Redesigning a minibinder against MlaB, one mutant at a time

The target is MlaB, the STAS-domain component of the ABC-type transporter Mla, which maintains outer membrane lipid asymmetry, here from Marinospirillum.

Target sequence: MKARLSSLALATWKLSGEVDRDQAAALVAALEIRTGENPCVDLLEASGGAALLLVLLSWYRECENRGVKLTLTNPSEQLMKVAELSDLHQLLPFTRQTAAG

Starting minibinder sequence: SSRLEAILERLKAYVKNEPMPRFAEGMRQGSEEADAALIQMGKDIEAFLIERGVSAADRAALRKALRPFVVDQLMIVLPEIGRENARTGRNN

Modelled complex:
């Protein structure tokens, strides 16, 4: 399934599907970052390696430029492996928050 | 220290000239080589620093100082991939 970014509520987003190079630029543009709103993106159903990491870094950079705080929840083990082994994981605001249960 | 600053500048030159071209090509091809390029970059930087006897604390400081530069380099690749996809019709 190709990746899709969905708005669940104000400043609350879900990324689902496989992120590859074909979708990366579009996904970067799809996150609407507004002053005064701290976006949260749930990655529970998202998959991908370097292409996904690149999208997340771009979102993080833009959020910093606008003075808002990005949160990323439920990153996959595969994403974390690429991020950790490339020493980029510490830049990204990953959290271990999951739904209770 | 000025020694750590010199090492940092060498690391920046390395990143720009070796792993970034590999990453960009892997992204262009849509292959696992992009993942491999990033992973190998992390391993090679650490190995380089260990071989030069850089302490663990200084290695952590150098990696922290290097990360913004790495992100800057990665961000150069993203618009180029988008332009290539539009030009070749690979955007789906």
């Amino acid at each position: 399934m190709k990746a899709r970014l969905s708005s669940l509520a104000l400043a609350t987003w879900k990324l689902s599907g496989e992120v590859d190079r074909d979708q990366a630029a579009a996904l970067v543009a799809a996150l609407e970052i507004r002053t005064g709103e701290n976006p949260c993106v749930d990655l529970l159903e998202a998959s991908g390696g370097a292409a996904l990491l690149l999208v997340l870094l771009s979102w993080y950079r833009e959020c910093e430029n606008r003075g808002v705080k990005l949160t990323l929840t439920n990153p996959s083990e595969q994403l974390m492996k690429v991020a950790e082994l490339s020493d980029l994981h510490q830049l990204l605001p990953f959290t271990r928050q999951t739904a209770a249960g | 220290s000025s020694r750590l600053e010199a090492i940092l500048e060498r690391l920046k030159a390395y990143v720009k000239n070796e792993p970034m071209p590999r990453f960009a090509e892997g992204m262009r091809q849509g292959s696992e080589e992009a993942d491999a390029a990033l992973i190998q970059m992390g391993k090679d930087i650490e190995a380089f620093l260990i071989e030069r006897g850089v302490s663990a604390a200084d290695r952590a400081a150098l990696r922290k100082a290097l990360r913004p530069f790495v992100v800057d380099q990665l961000m150069i690749v993203l618009p180029e991939i988008g332009r290539e996809n539009a030009r070749t019709g690979r955007n789906n």

The structures below, and every verdict on binding drawn from them, come from computation; nothing was measured in a laboratory.

D72E vs. the starting design: predicted equivalent, so the starting design stays the best design so far. D72 sits on the binder's helix 3 and forms a salt bridge with the target's R61. E72 forms the same salt bridge. Both side chains carry a negative charge, which probably explains why the positively charged R61 accommodates either one.

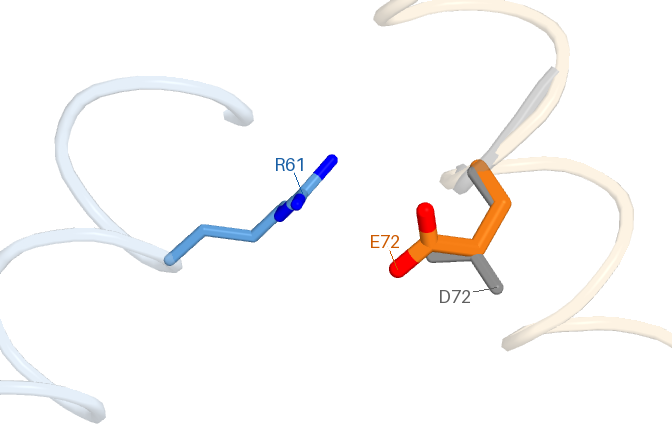
Close-up of D72E beside the target's R61, with the old side chain in gray, the new one in orange and the target residue in blue. Each close-up shows one of several predicted models, with close polar atoms joined by dashes; only those that persist from model to model count as bonds in the text.

The mutation N85W is predicted to render the binder neither more nor less potent at binding the target, and it is not carried forward. N85 lies near the end of helix 3, where it only grazes the target's R21 and D22. W85 makes no lasting contact at all. The old side chain contributed little here, so there was probably little to lose, and the large aromatic ring finds nothing to rest on.

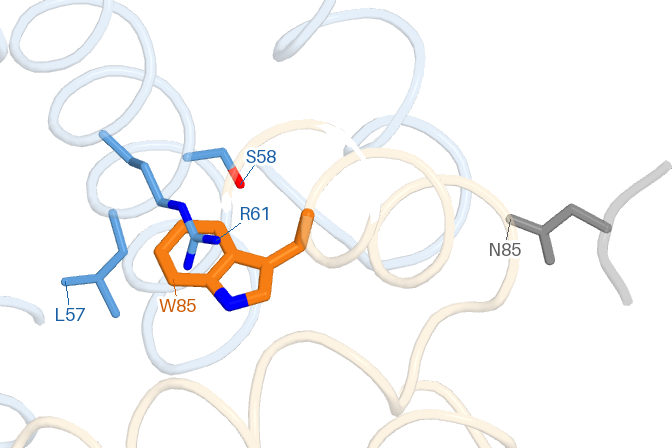
Close-up of N85W, with the old binder laid onto the new pose and the target's L57, S58 and R61 drawn.

Per the model, D35Y/N92S probably impairs recognition of the target, and by a wide margin, so the best design so far is unchanged. On helix 2, D35 lies against the target's G49 and V82, and its side chain H-bonds to the backbone of A50. Y35 H-bonds instead to the backbone of G48 and G49 and touches A50, Q78 and V82 as well. Nearby, the binder's L38 loses A50 and V70 loses L88. A plausible reason is that the bulky ring disturbs its surroundings, despite its own new contacts. N92, in the tail, touches nothing before or after the change, but the two mutations were not tested apart.

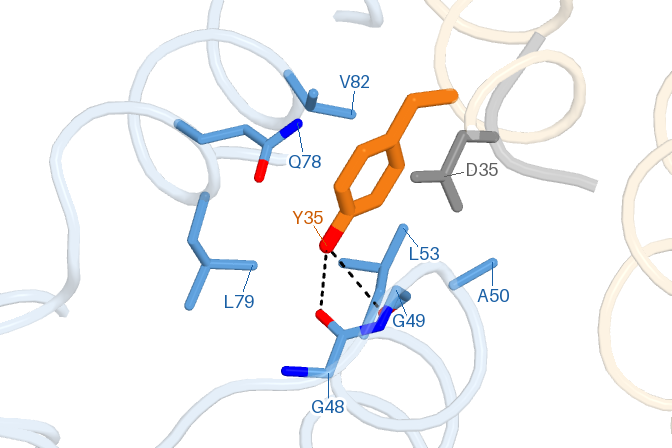
Close-up of D35Y among the target's G48, G49, A50, L53, Q78, L79 and V82.

Computationally, the mutant D72W/M75Q binds far less favorably than the best design so far, and it is dropped. Both positions are on helix 3. W72 has no charge and loses the salt bridge to the target's R61. M75 had rested against L54, L57 and S58; Q75 turns to R61 instead, with an H-bond and some contact. The likely cost is a greasy contact exchanged for a polar one, together with a lost charge pair, though the pair of mutations cannot be separated.

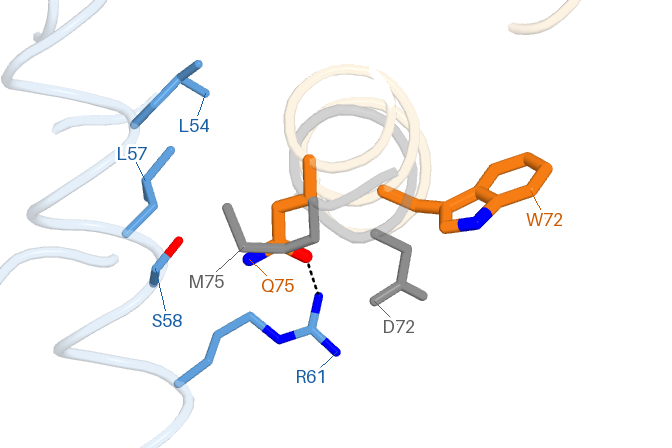
Close-up of D72W and M75Q, with the target's L54, L57, S58 and R61.

For R63A, the prediction is a binder looser than the best design so far, which therefore stands. R63 is on helix 3, where it lies against the target's D87 and forms a salt bridge with it. A63 is short and uncharged, and does no more than brush D87. Losing an attraction between opposite charges is the likely reason, and since this mutation was made alone, the loss belongs to it.

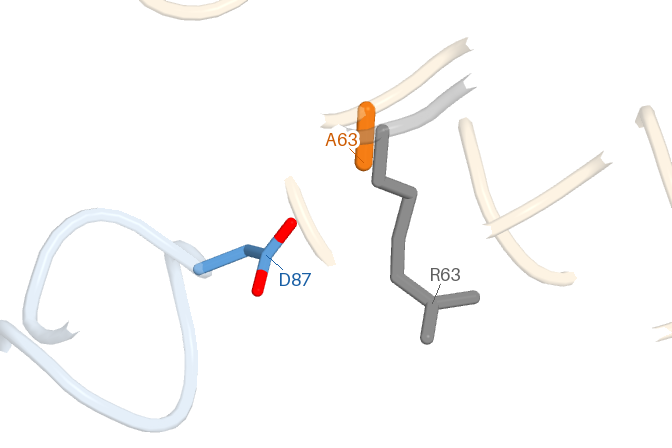
Close-up of R63A next to the target's D87.

For the binder carrying N85H, the predicted association with the target is on par with that of the best design so far, which is kept. N85 grazed the target's R21 and D22; H85 grazes only D22. Elsewhere, the binder's R67 picks up an H-bond to the target's Q90. This edge position again seems to have little influence, probably because neither side chain is firmly engaged.

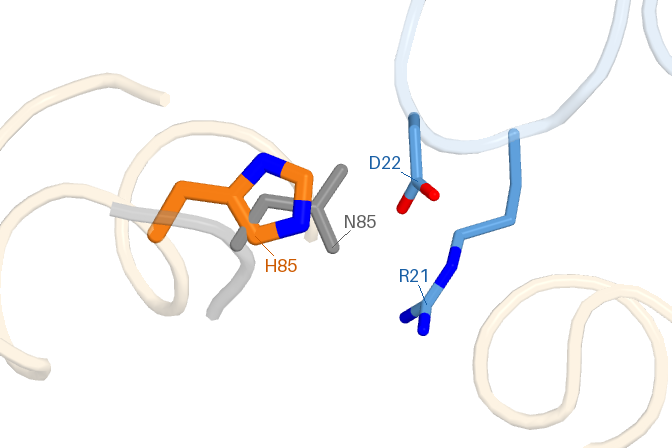
Close-up of N85H near the target's R21 and D22.

D35R/I39E vs. the best design so far: much weaker, by prediction, and not carried forward. Both residues are on helix 2. R35 keeps its contact with the target's V82 but loses G49 and the H-bond to the backbone of A50. E39 still lies against L85, as I39 did. Around them, L38 loses A50, R67 loses its contact with Q90, and V70 loses L88. Introducing charge at I39's greasy contact probably hurts, but the loss of D35 may matter just as much.

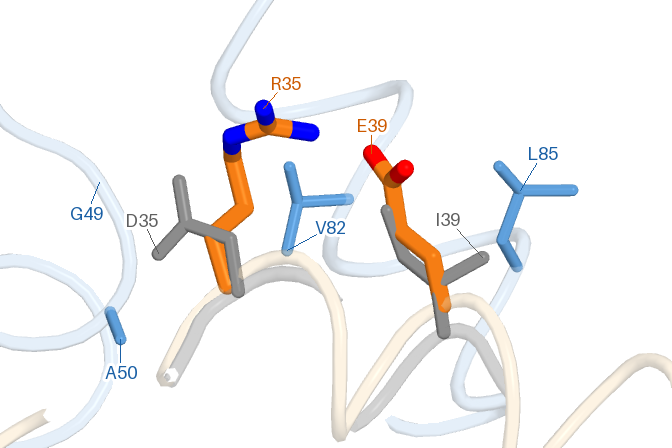
Close-up of D35R and I39E, with the target's G49, A50, V82 and L85.

The mutation I39N is predicted to render the binder far less potent at binding the target, so the best design so far remains in place. This time position 39 changes alone. N39 still touches the target's L85, yet neighboring contacts fall away: D35 with G49, L38 with A50, and R67 with Q90. A polar side chain is probably a poor partner for leucine, and the damage seems to spread beyond the residue itself.

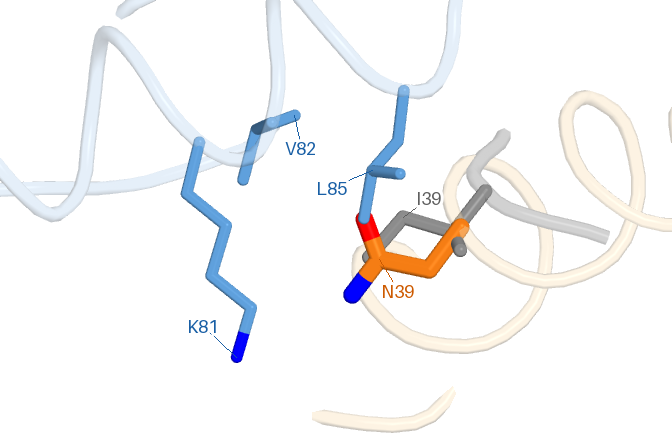
Close-up of I39N, with the target's K81, V82 and L85.

Per the model, D44N probably enhances recognition of the target, a plain gain, and this mutant becomes the best design so far. D44 is on helix 2 and touches no target residue, and neither does N44. Changes appear at a distance: L38 now meets the target's S86 and L88, and R67 gains an H-bond to Q90, while R63 gives up some contact with D87 and V70 leaves L88. The mutation removes a negative charge, but the contacts do not show why that should help.

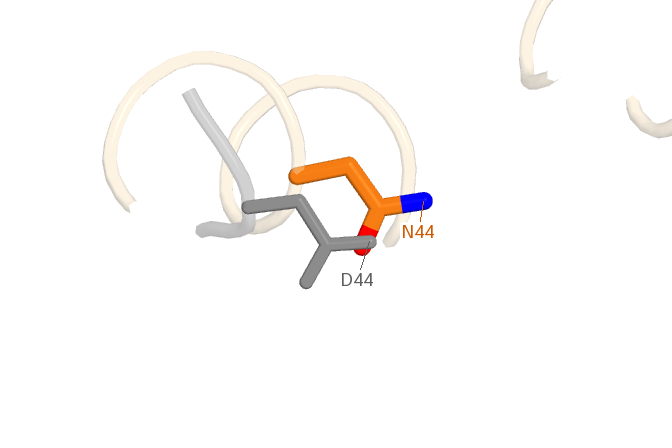
Close-up of D44N, where no target residue is near enough to be drawn.

Computationally, the mutant R67N, built on D44N, binds less favorably than the best design so far, and is set aside. R67 is on helix 3. Its side chain H-bonds to the backbone of the target's D87, forms a salt bridge with that residue, H-bonds to Q90 and rests against L91. N67 keeps the backbone H-bond and the contact with L91, but loses the salt bridge and Q90. The shorter, uncharged side chain probably cannot replace what arginine's charge and length provided.

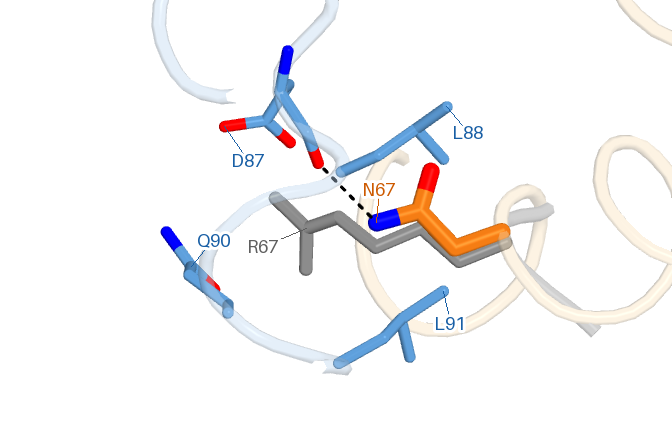
Close-up of R67N, with the target's D87, L88, Q90 and L91.

For L4N/P79A, the prediction is a binder tighter than the best design so far, again a plain gain, and both mutations are carried forward alongside D44N. L4 is on helix 1 and P79 on helix 3; neither touches the target, before or after. M27 gains R21, L38 gains V82 and R63 regains contact with D87, while R28 loses its backbone H-bond to R21 and L38 leaves S86 and L88. This mixed exchange does not explain the gain, and nothing shows which mutation matters.

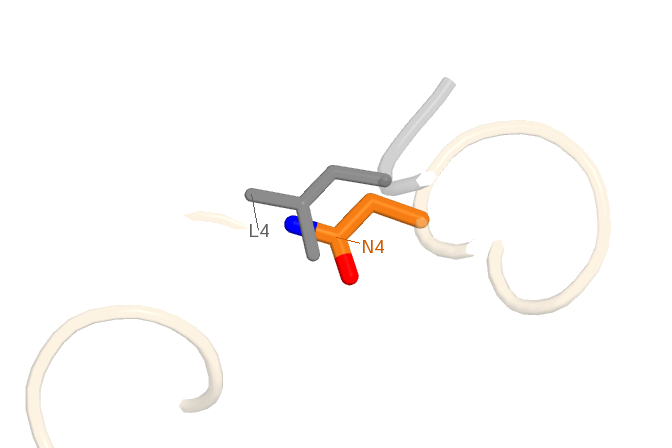
Close-up of L4N, where no target residue is near enough to be drawn.

For the binder carrying F23V/N85H, the predicted association with the target is on par with that of the best design so far, which stays. On helix 1, F23 rested against the target's A50 and L54; the smaller V23 reaches neither. On helix 3, N85 had by now formed H-bonds to R21, through both its side chain and its backbone; H85 H-bonds to the backbone of D22 instead. M27 newly touches L54, which may partly make up for the lost aromatic ring.

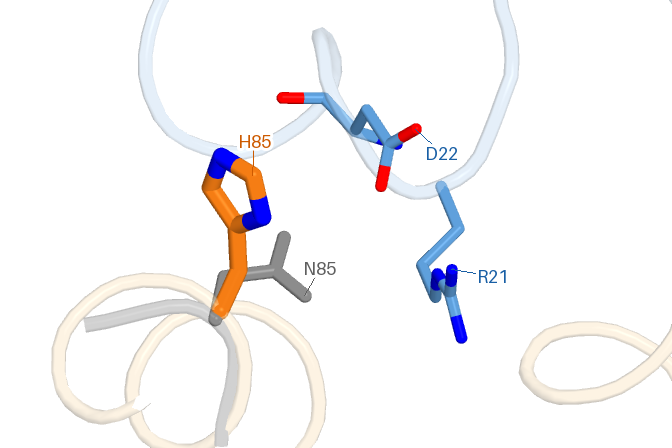
Close-up of N85H from the F23V/N85H mutant, with the target's R21 and D22.

L74Q vs. the best design so far: predicted equivalent, and not carried forward. L74, on helix 3, lies against the target's L54, whereas Q74 only skims L54, L57 and L88. Meanwhile M27 gains L54, R67 gains contact with Q90 and V70 gains L88, though M75 loses L54. A polar side chain is probably tolerable here because other residues still cover this greasy patch.

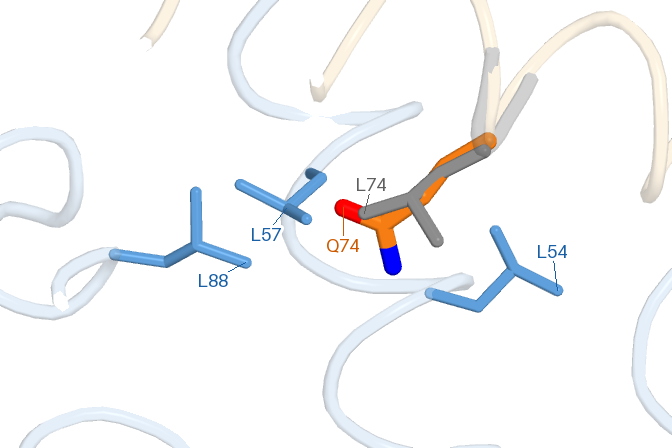
Close-up of L74Q, with the target's L54, L57 and L88.

The mutations D72N/R90K are predicted to render the binder neither more nor less potent at binding the target, so the best design so far holds. N72 has no charge, and only grazes the target's R61 where D72 formed a salt bridge. In the tail, R90 formed a salt bridge with D22 while sitting close to R21, which is also positive. K90 loses D22 and remains near R21. These charge pairs probably contribute modestly, since losing both changes so little.

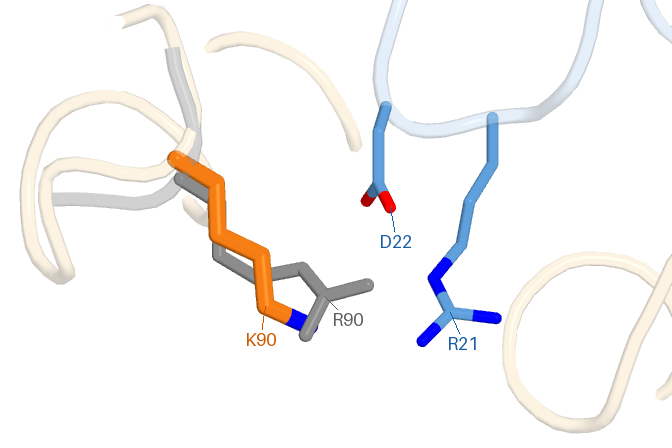
Close-up of R90K from the D72N/R90K mutant, with the target's R21 and D22.

Per the model, I39L/I81V probably impairs recognition of the target severely, and the best design so far is retained. L39 touches the target's V82 and L85 just as I39 did. On helix 3, V81 is smaller than I81 and only skims R21. D35 also loses its H-bond to Q78 and its contact with V82. These are gentle, greasy-for-greasy swaps, and the contacts do not fully account for so large a drop; nor can the blame be divided between them.

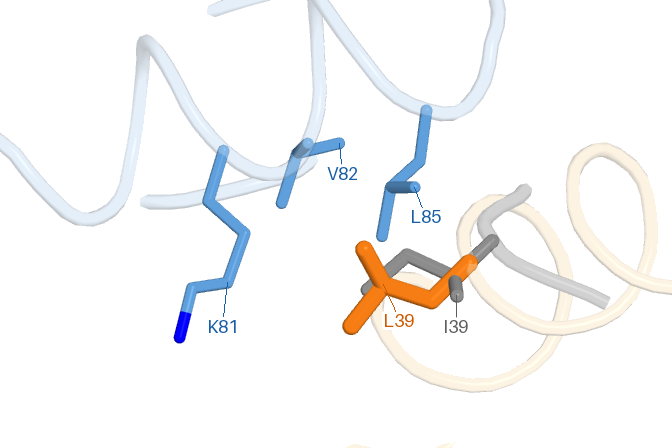
Close-up of I39L from the I39L/I81V mutant, with the target's K81, V82 and L85.

Computationally, the mutant A34G/S55D binds comparably to the best design so far, and is not adopted. A34, on helix 2, lightly touches the target's A50, and G34 does the same. S55, in a loop, is away from the target, as is D55. L38 trades V82 for S86 and L88, while M27 loses R21. Small changes at the margin probably have little to disturb.

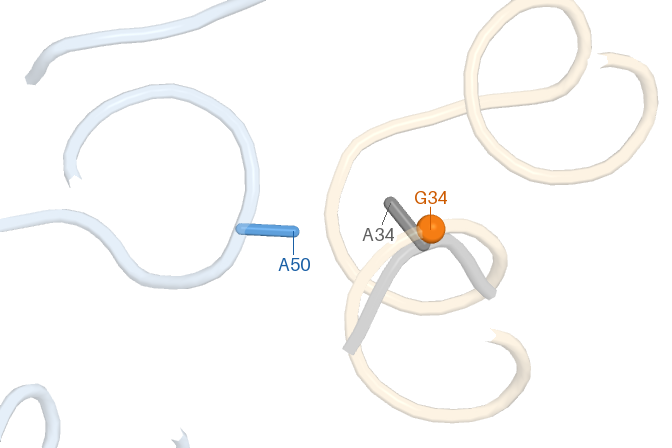
Close-up of A34G beside the target's A50.

For D35N/L78E, the prediction is a binder far looser than the best design so far, which stays in place. N35 keeps the H-bond to the backbone of the target's A50 and the contact with V82, gains G49, and loses the H-bond to Q78. On helix 3, L78 rested against A24 and L54; E78 keeps only L54. L74 also leaves L54, and E84 loses its salt bridge with R21. A negative charge set against greasy residues is the likelier fault, but D35N was not tested alone.

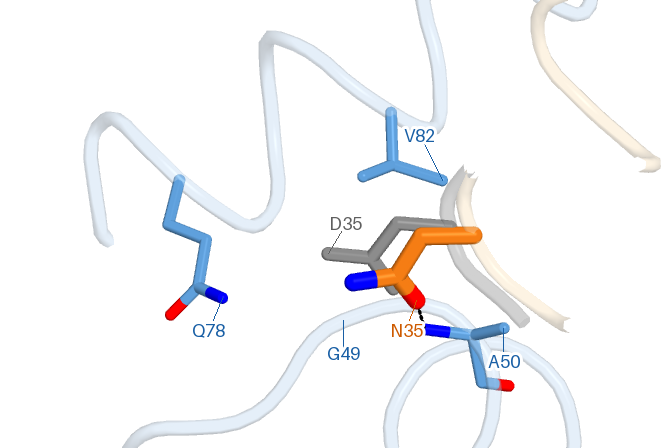
Close-up of D35N from the D35N/L78E mutant, with the target's G49, A50, Q78 and V82.

For the binder carrying E84Q, the predicted association with the target is on par with that of the best design so far, and the mutation is not kept. E84, on helix 3, forms a salt bridge with the target's R21; Q84 replaces it with an H-bond. Keeping a polar link to R21 is probably enough here, even without the charge.

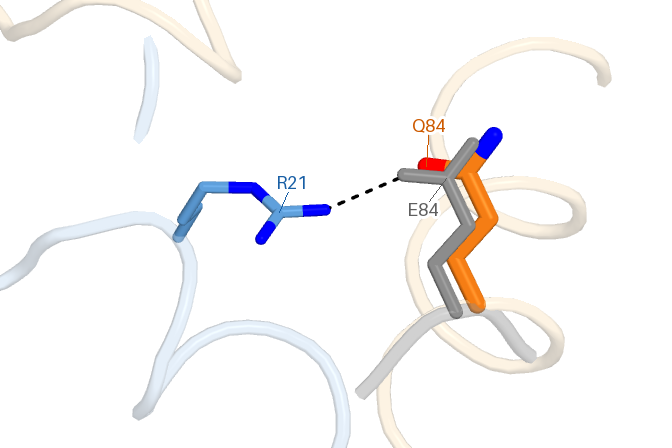
Close-up of E84Q next to the target's R21.

The overall best is therefore the starting design with D44N, L4N and P79A, predicted to bind far better than the start.

Final minibinder sequence: SSRNEAILERLKAYVKNEPMPRFAEGMRQGSEEADAALIQMGKNIEAFLIERGVSAADRAALRKALRPFVVDQLMIVLAEIGRENARTGRNN

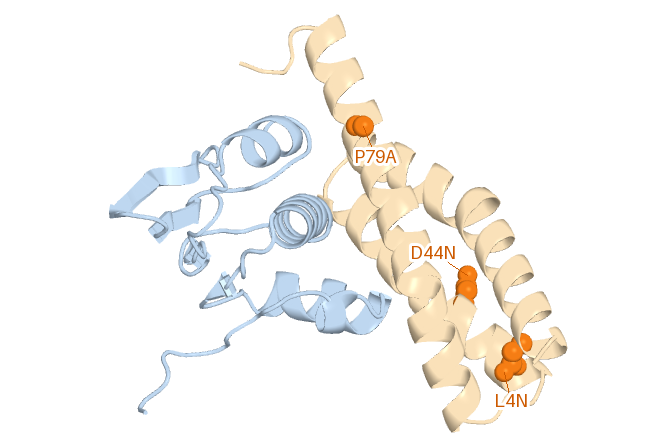
The whole final complex, with the target in pale blue, the binder in pale orange and the side chains that differ from the start as orange spheres.

What does this target want from a binder? The predictions favor a greasy center with charged partners at its rim. Position 39 is the most sensitive: it faces V82 and L85, and isoleucine is favored. Asparagine alone is costly there, and glutamate and leucine both appear in much weaker mutants, though each came with a second mutation. Near L54, keep M75 and L78 greasy; their polar replacements fared badly, but only in company. L74 and F23 seem more forgiving. At position 35, aspartate is the safe choice, since every mutant that replaced it fell far behind, always with another change alongside.

For the target's D87, keep arginine at both 63 and 67; single mutations show that each matters. The charge pairs at the target's R61 and R21 look more negotiable: D72 tolerates glutamate, and also asparagine alongside R90K, while E84 tolerates glutamine. Position 85 accepts several side chains. Avoid putting polar or charged groups against the greasy center, and avoid removing the arginines that face D87. Finally, do not ignore residues away from the interface: all the mutations kept here lie there, and the contacts do not reveal why they are predicted to help.